The target is the tail completion protein gp17 from Alphaproteobacteria, or possibly one domain of it.

Target sequence: MNSEQGAAGALVSALVTVLREVAGLSQVSDGIPLQAGDAAAVIEAGPETDWGFKGGEGAEVRVAILVTCGGETPARARLLVERTRAAVATIGPDLAGWTLVGLTMLRSRVVREAGPKWIAVVEYRARMMRATVLG

Starting binder sequence: SRLAELALKVARNAGNPKRLRRAAKPLRRYLRENSYPVDYNEEEEEEEEEEEDDDGFSPSSGLFVPFVLALYFARLLEAQQQ

Structure prediction before any mutation:
Amino acid sequence: MNSEQGAAGALVSALVTVLREVAGLSQVSDGIPLQAGDAAAVIEAGPETDWGFKGGEGAEVRVAILVTCGGETPARARLLVERTRAAVATIGPDLAGWTLVGLTMLRSRVVREAGPKWIAVVEYRARMMRATVLG
Amino acid sequence: SRLAELALKVARNAGNPKRLRRAAKPLRRYLRENSYPVDYNEEEEEEEEEEEDDDGFSPSSGLFVPFVLALYFARLLEAQQQ
């Protein structure tokens, strides 16, 4: 892993890795894909902002995970959200050049899109500090 | 769908921060009123009713989800148009 990554890139890479292990998700993508499967997770990171104090480089990143699936009720979407949150809780603290200092779920919502399709939006705030690179 | 219509309106206004904020309000209201039970960590709630006099801008925390949904539905629309 010799690429220079910003905090958002490192975070998204880690999220992709753990979300691909979630039972019931058939597709996990960094960003919005051209085609989404029945039970898919899409990760979209927002802009980085400065965070922290002197002595280190810190970033705060807002990230959203969209979980889409079919069903007659929101039950399947809720289940996938719970599994997604459990997987997200396992990432870190080392994220390829960054240390994950905090990862807070700000809110999650499940809403019907059209017909028997559902979208869940799970929003997180990550606080990260750049690890020292010696070399 | 109504969600998609609101999200696409946000997408059409993504180039102007003030118009983006205005387009996002109906979408945020729709989500609040039409979401099924949710979990959240509300440390505060931004009820930005006054949108004026802002030369310098702090990023509004209320715009992120509308923007993500705008990207999502704009991409789906492109895929449907062959």

None of these binders has been made or tested; all structures and binding effects are computed predictions.

Is the predicted effect of S35L+L69I on affinity enhancing, neutral or detrimental? Strongly detrimental, and no reliable complex is modelled. In the starting design, the binder's loop residue S35 rests against target R109, while its L69, in helix 4, only grazes target L66 and V121. Leucine adds bulk and isoleucine branches close to the helix backbone, so either might fit poorly. The starting design remains the parent sequence, the best so far.

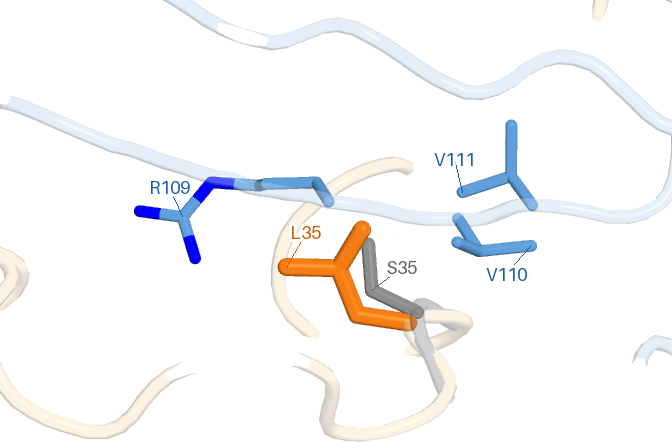
S35L near target R109, V110 and V111, with the old side chain gray, the new one orange and target residues blue. Throughout, dashed lines are the polar contacts of just the one model drawn; the discussion ignores those that don't recur across predictions.

Would the Y36V+S61G+L76R variant bind less well than the parent sequence? No, it is predicted to bind better. On the binder's strand, valine gives up the tyrosine's contacts with target R78 and W118, but keeps P74 and the backbone hydrogen bond to V110, against which it now also packs. In helix 4, R76 forms a salt bridge with target E113, which leucine only brushed, though it also nears the like-charged K117. Binder position 61 hardly meets the target either way. Valine's preference for strands and the new charge pair may both help, and all three substitutions are carried forward.

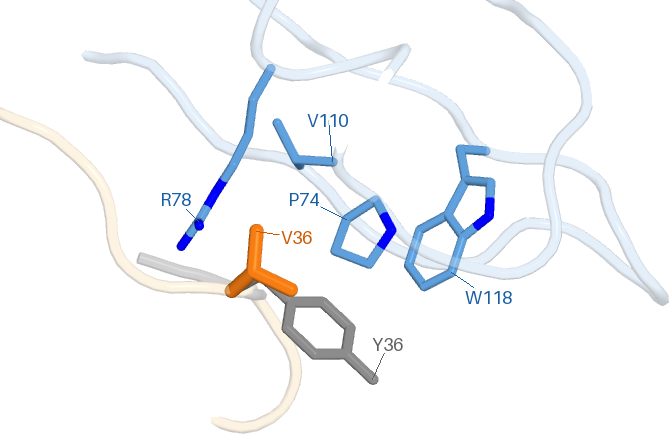
Y36V beside target P74, R78, V110 and W118.

Does the E45R+E48P+R76A variant lose affinity? No, predicted affinity is about the same. In helix 3, binder E45 lies against target R107 and pairs with R109, whereas arginine only skims M105 and L106. Binder A76 loses the bridge to target E113, and position 48 has no steady contact before or after. Neither salt bridge seems indispensable, although new packing by binder L3 and L71 may compensate. The parent sequence stays.

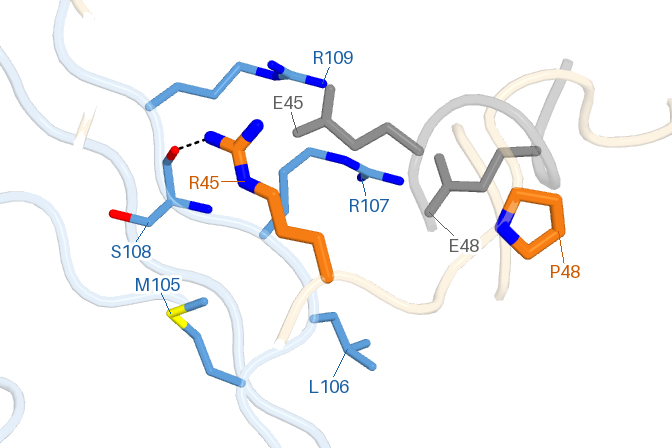
E45R and E48P near target M105 to R109, with the old binder laid onto the new pose.

Is the L3T+F64Y+R75N variant a poorer binder than the parent sequence? Yes, it is predicted to be far poorer, with no dependable pose. Binder F64, in helix 4, sits against target A45, G46, R62, V63, A64 and E123, where an added hydroxyl may lack room. Binder R75 hydrogen-bonds to the backbone of target I32 and lies along I32 and L34, a reach asparagine lacks. Binder L3, in helix 1, makes only glancing contact. All three substitutions are dropped.

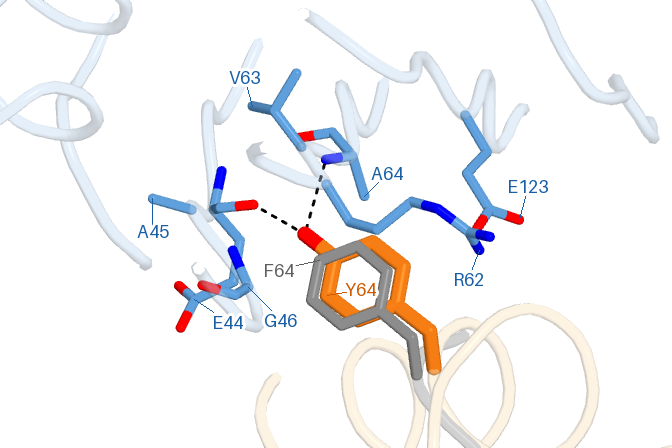
F64Y among target E44, A45, G46, R62, V63, A64 and E123.

Is L31A+A79D favourable for binding? No, it is predicted to be highly unfavourable, and the binder cannot be placed with confidence. Binder L31, in helix 2, packs against target V111, and binder A79, in helix 4, against target L34. Shrinking the first and charging the second plausibly spoils two hydrophobic contacts. Neither substitution is kept.

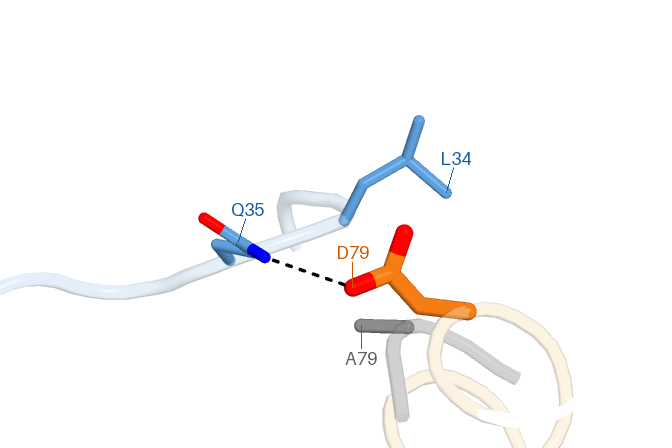
A79D beside target L34 and Q35.

Would L71I+Q82I tighten or loosen the grip on the target? Loosen it, according to the prediction. In helix 4, binder L71 packs against target E44, while isoleucine touches target I32 instead. At the binder's C-terminus, I82 loses the glutamine's faint contact with target L34, and binder E78 also leaves L34. This end of the helix may sit less well, and the parent sequence is retained.

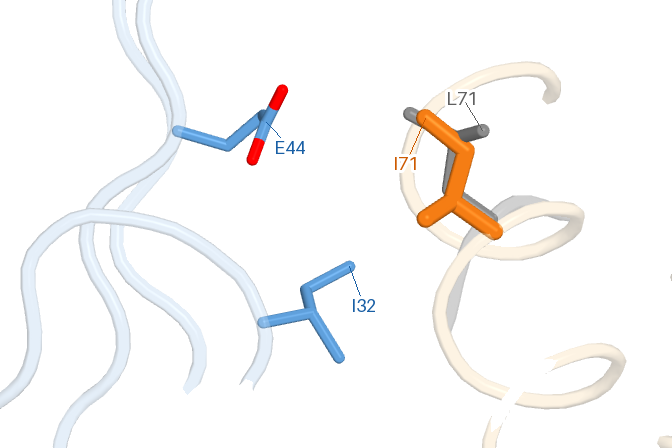
L71I with target I32 and E44.

How does N34D+E45A classify for affinity: enhancing, neutral or detrimental? Detrimental, as modelled. Alanine at binder position 45 loses the salt bridge to target R109 and most of the contact with R107. Binder position 34, in helix 2, stays at the fringe near target V111. The lost bridge is an incomplete explanation, since the E45R step loses it without net cost; the shorter side chain or the new aspartate may matter. The pair is discarded.

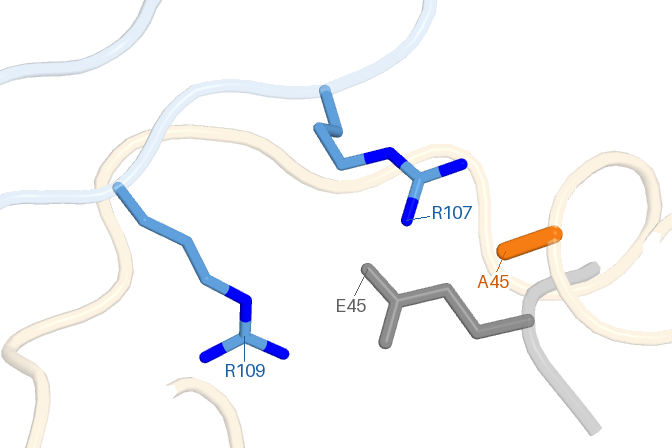
E45A near target R107 and R109.

Would the L31E+E48P+V68Q variant bind less well than the parent sequence? Yes, far less well in the prediction, which finds no trustworthy pose. Binder V68, in helix 4, nestles against target E44, A64 and L66, and binder L31 covers target V111. Polar replacements probably suit these largely nonpolar patches badly. E48P is a weaker suspect, having appeared in a neutral step. The parent sequence is unchanged.

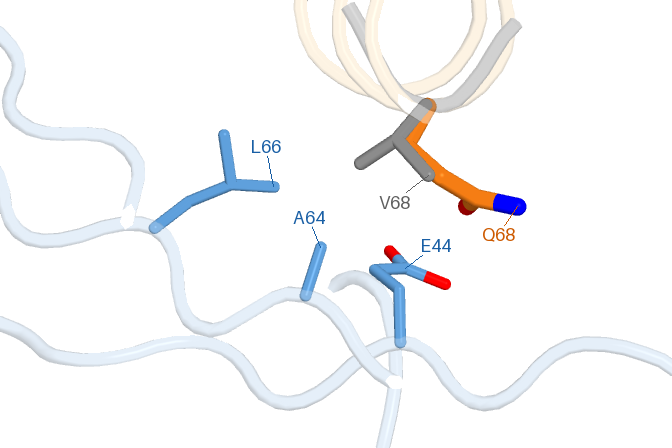
V68Q against target E44, A64 and L66.

Does the E45D+R76E variant lose affinity? Yes, a loss is predicted. The shorter aspartate at binder position 45 no longer bridges to target R109 and scarcely reaches R107. Reversing the charge at binder position 76 gains a bridge to target K117 but puts an acid beside E113, and binder E78 and A79 come away from target L34. Repulsion and lost packing may outweigh the new pairing. Neither substitution is adopted.

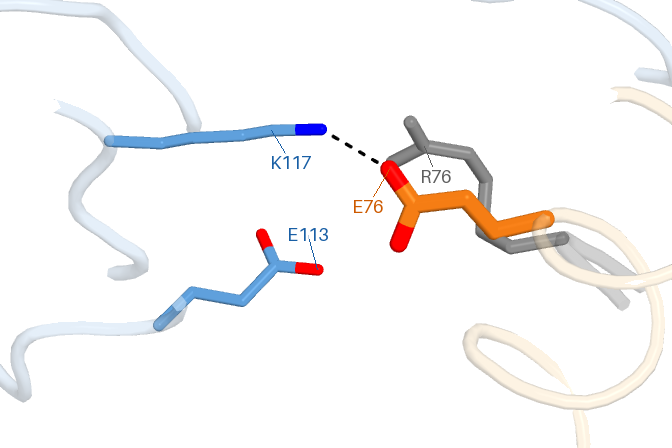
R76E near target E113 and K117.

Is the L3N+E45Y+R75M variant a poorer binder than the parent sequence? Yes, much poorer by prediction, and its placement is unresolved. Methionine at binder position 75 keeps length but cannot donate the arginine's side-chain hydrogen bonds. Tyrosine removes the binder's charge opposite target R109, and asparagine replaces a leucine lightly touching target V111 to E113 and I119. Any of these could contribute, and none is kept.

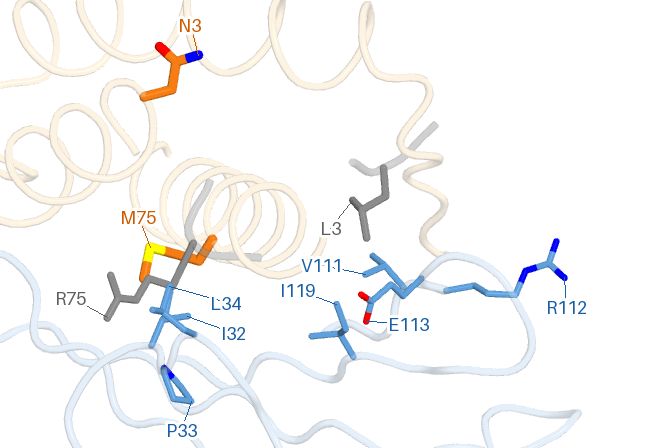
R75M and L3N with target I32, P33, L34, V111, R112, E113 and I119.

Is R32Q+E48Y+Q82K a favourable change for binding? No, it is predicted to be unfavourable. Binder R32, in helix 2, and Q82 lose marginal contacts with target R109 and L34, respectively, and binder position 48 remains without a steady partner. Such small contact changes do not explain the decline. The parent sequence stands.

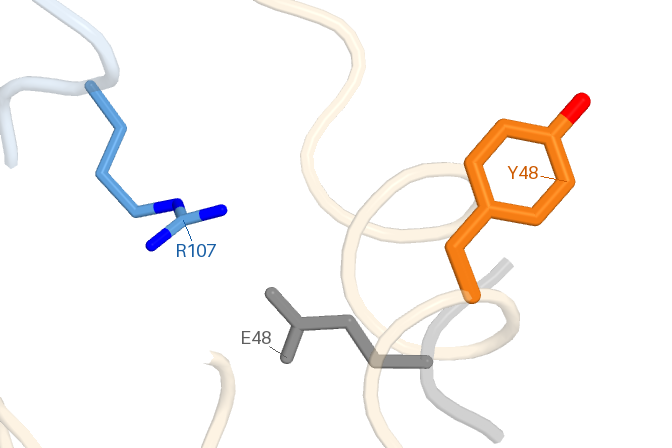
E48Y near target R107.

Would L3R+V36Y+R75V tighten or loosen the grip? It is expected to loosen it greatly, leaving no credible pose. Binder position 36, paired with target V110, returns to a tyrosine that the starting design accommodates. Suspicion therefore falls more on the charge added at binder position 3, or on V75, whose short side chain cannot hydrogen-bond to the target's I32 loop. The variant is set aside.

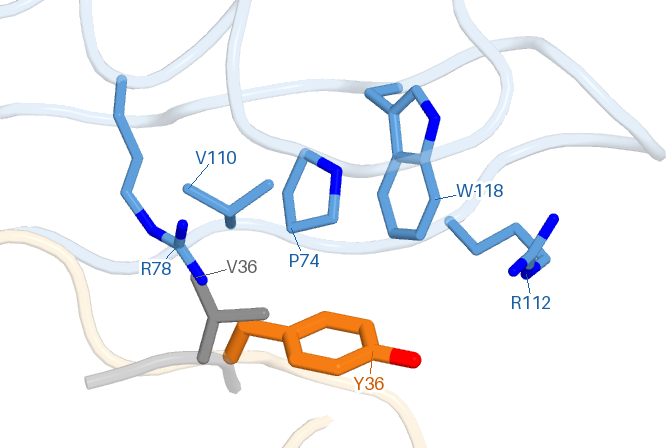
V36Y among target P74, R78, V110, R112 and W118.

Is P37N+S60D+L71F enhancing, neutral or detrimental for affinity? About neutral, the prediction suggests. On the binder's strand, N37 hydrogen-bonds to and packs against target R78, where proline offered a backbone hydrogen bond. In helix 4, D60 loses the serine's backbone bond to target R62, and F71 only grazes target I32 and E44. Binder R76 trades its bridge to target E113 for a bond to the backbone of P33. Gains and losses appear to cancel, so the parent sequence stays.

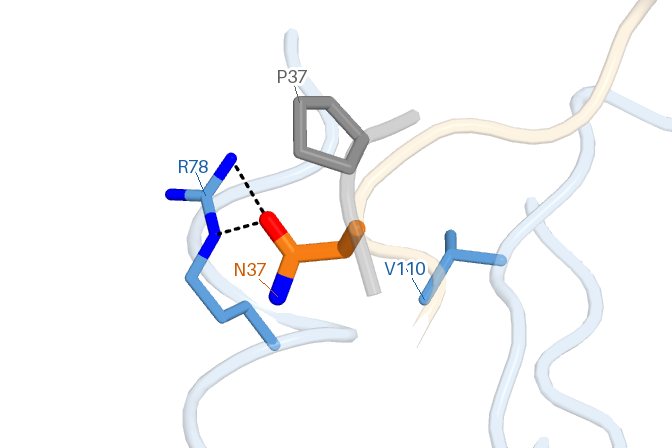
P37N beside target R78 and V110.

Would the F64Y+Y72N+R75K variant bind less well than the parent sequence? Yes, predicted binding falls sharply, with no convincing complex. Binder Y72 spans target I32, L66, T68 and I119, a surface asparagine is too small to cover. Binder F64 again gains a hydroxyl in close quarters, and K75 keeps the charge but lacks arginine's flat, hydrogen-bonding tip. With three helix 4 contacts altered together, the cause cannot be isolated. All are rejected.

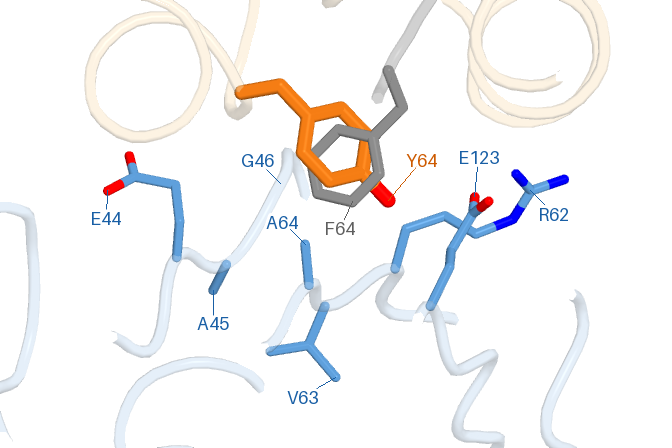
F64Y among target E44 to G46, R62 to A64 and E123, with the variant laid onto the earlier design's pose.

Does the P37V+D39N+Y40Q variant lose affinity? No, it is predicted to gain. All three substitutions lie on the binder's strand. Unlike proline, V37 has a backbone NH, and it pairs with and packs against target V110. Binder N39 gives up the salt bridge to target R85 but makes a backbone bond with S108. Binder Q40 keeps the tyrosine's contact with target R107 and adds a hydrogen bond. Better strand pairing probably outweighs the lost bridge, and this becomes the parent sequence.

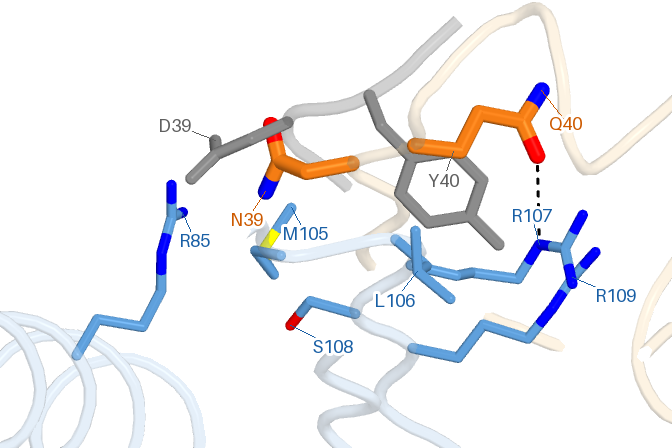
Y40Q and D39N with target R85 and M105 to R109.

Is the E48Q+L71Y+F73N variant a poorer binder than the parent sequence? Yes, a far poorer one as computed, with no settled pose. In this parent sequence, binder E48 bridges to target R107, a pairing glutamine cannot make. Binder F73 packs against target E113 and I119, and binder L71 against target I32 and E44. Losing the ring at 73 or crowding position 71 may unseat helix 4, though F71 appears in a neutral step. None is carried forward.

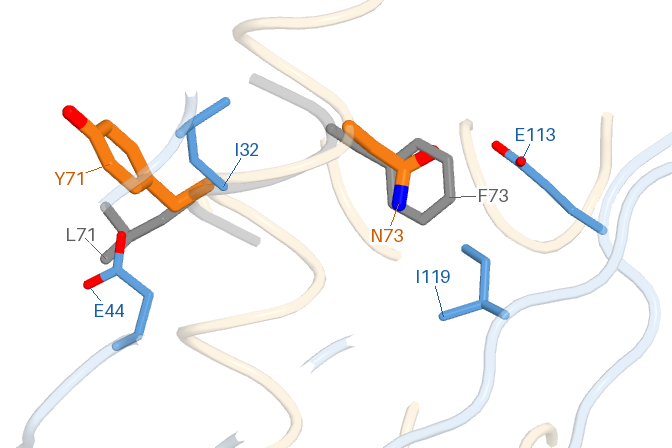
L71Y and F73N with target I32, E44, E113 and I119.

Is N39Y+E44A favourable for binding? Yes, it is predicted to be favourable. Binder Y39 keeps the backbone pairing with target S108 and adds packing against M105 and L106. In helix 3, binder A44 loses a salt bridge to target R125 but retains contact with L106, and now packs against R107 and bonds to it through its own backbone. Added nonpolar contact and a closer fit may together explain the gain. Both substitutions are kept.

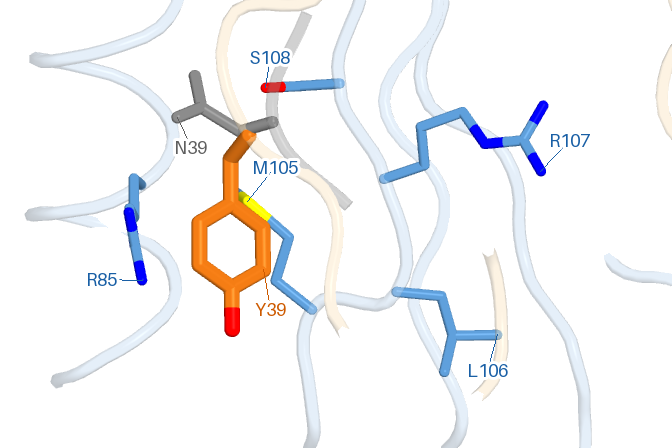
N39Y near target R85, M105, L106, R107 and S108.

The best design overall carries Y36V+P37V+D39Y+Y40Q+E44A+S61G+L76R. It has a confidently modelled interface and is predicted to bind far better than the starting design.

Final binder sequence: SRLAELALKVARNAGNPKRLRRAAKPLRRYLRENSVVVYQNEEAEEEEEEEEDDDGFSPSGGLFVPFVLALYFARRLEAQQQ

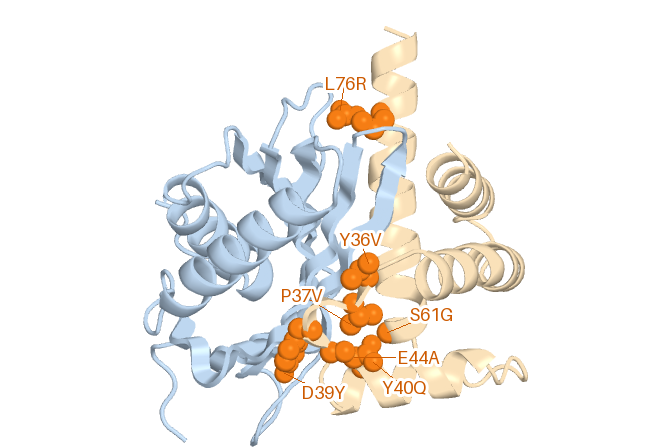
The whole final complex, with the target pale blue, the binder pale orange and side chains that differ from the start as orange spheres.

The predictions favour a binder that holds two surfaces of this target, though every step combines substitutions, so individual preferences are inferences. Along target L106 to V110, they favour backbone pairing from binder positions 36 to 41, with valines at 36 to 38, an aromatic ring at 39 against target M105 and L106, and a hydrogen-bonding side chain at 40 for target R107. Alanine suits binder position 44, and leucine at 31 covers target V111.

On the second surface, they favour preserving the largely hydrophobic face of binder helix 4: F64, V65, V68, L71, Y72 and F73, against a target patch that includes I32, A64, L66, I119 and V121. Arginines at binder 75 and 76 bond to the backbone of the target's I32 to L34 loop, with a small nonpolar residue at 79 beside L34.

Variants that make this face more polar, replace binder L31 or R75, shorten binder E45 or put an acid at 76 all fare worse in the predictions. Individual salt bridges appear more expendable than strand pairing and close nonpolar packing.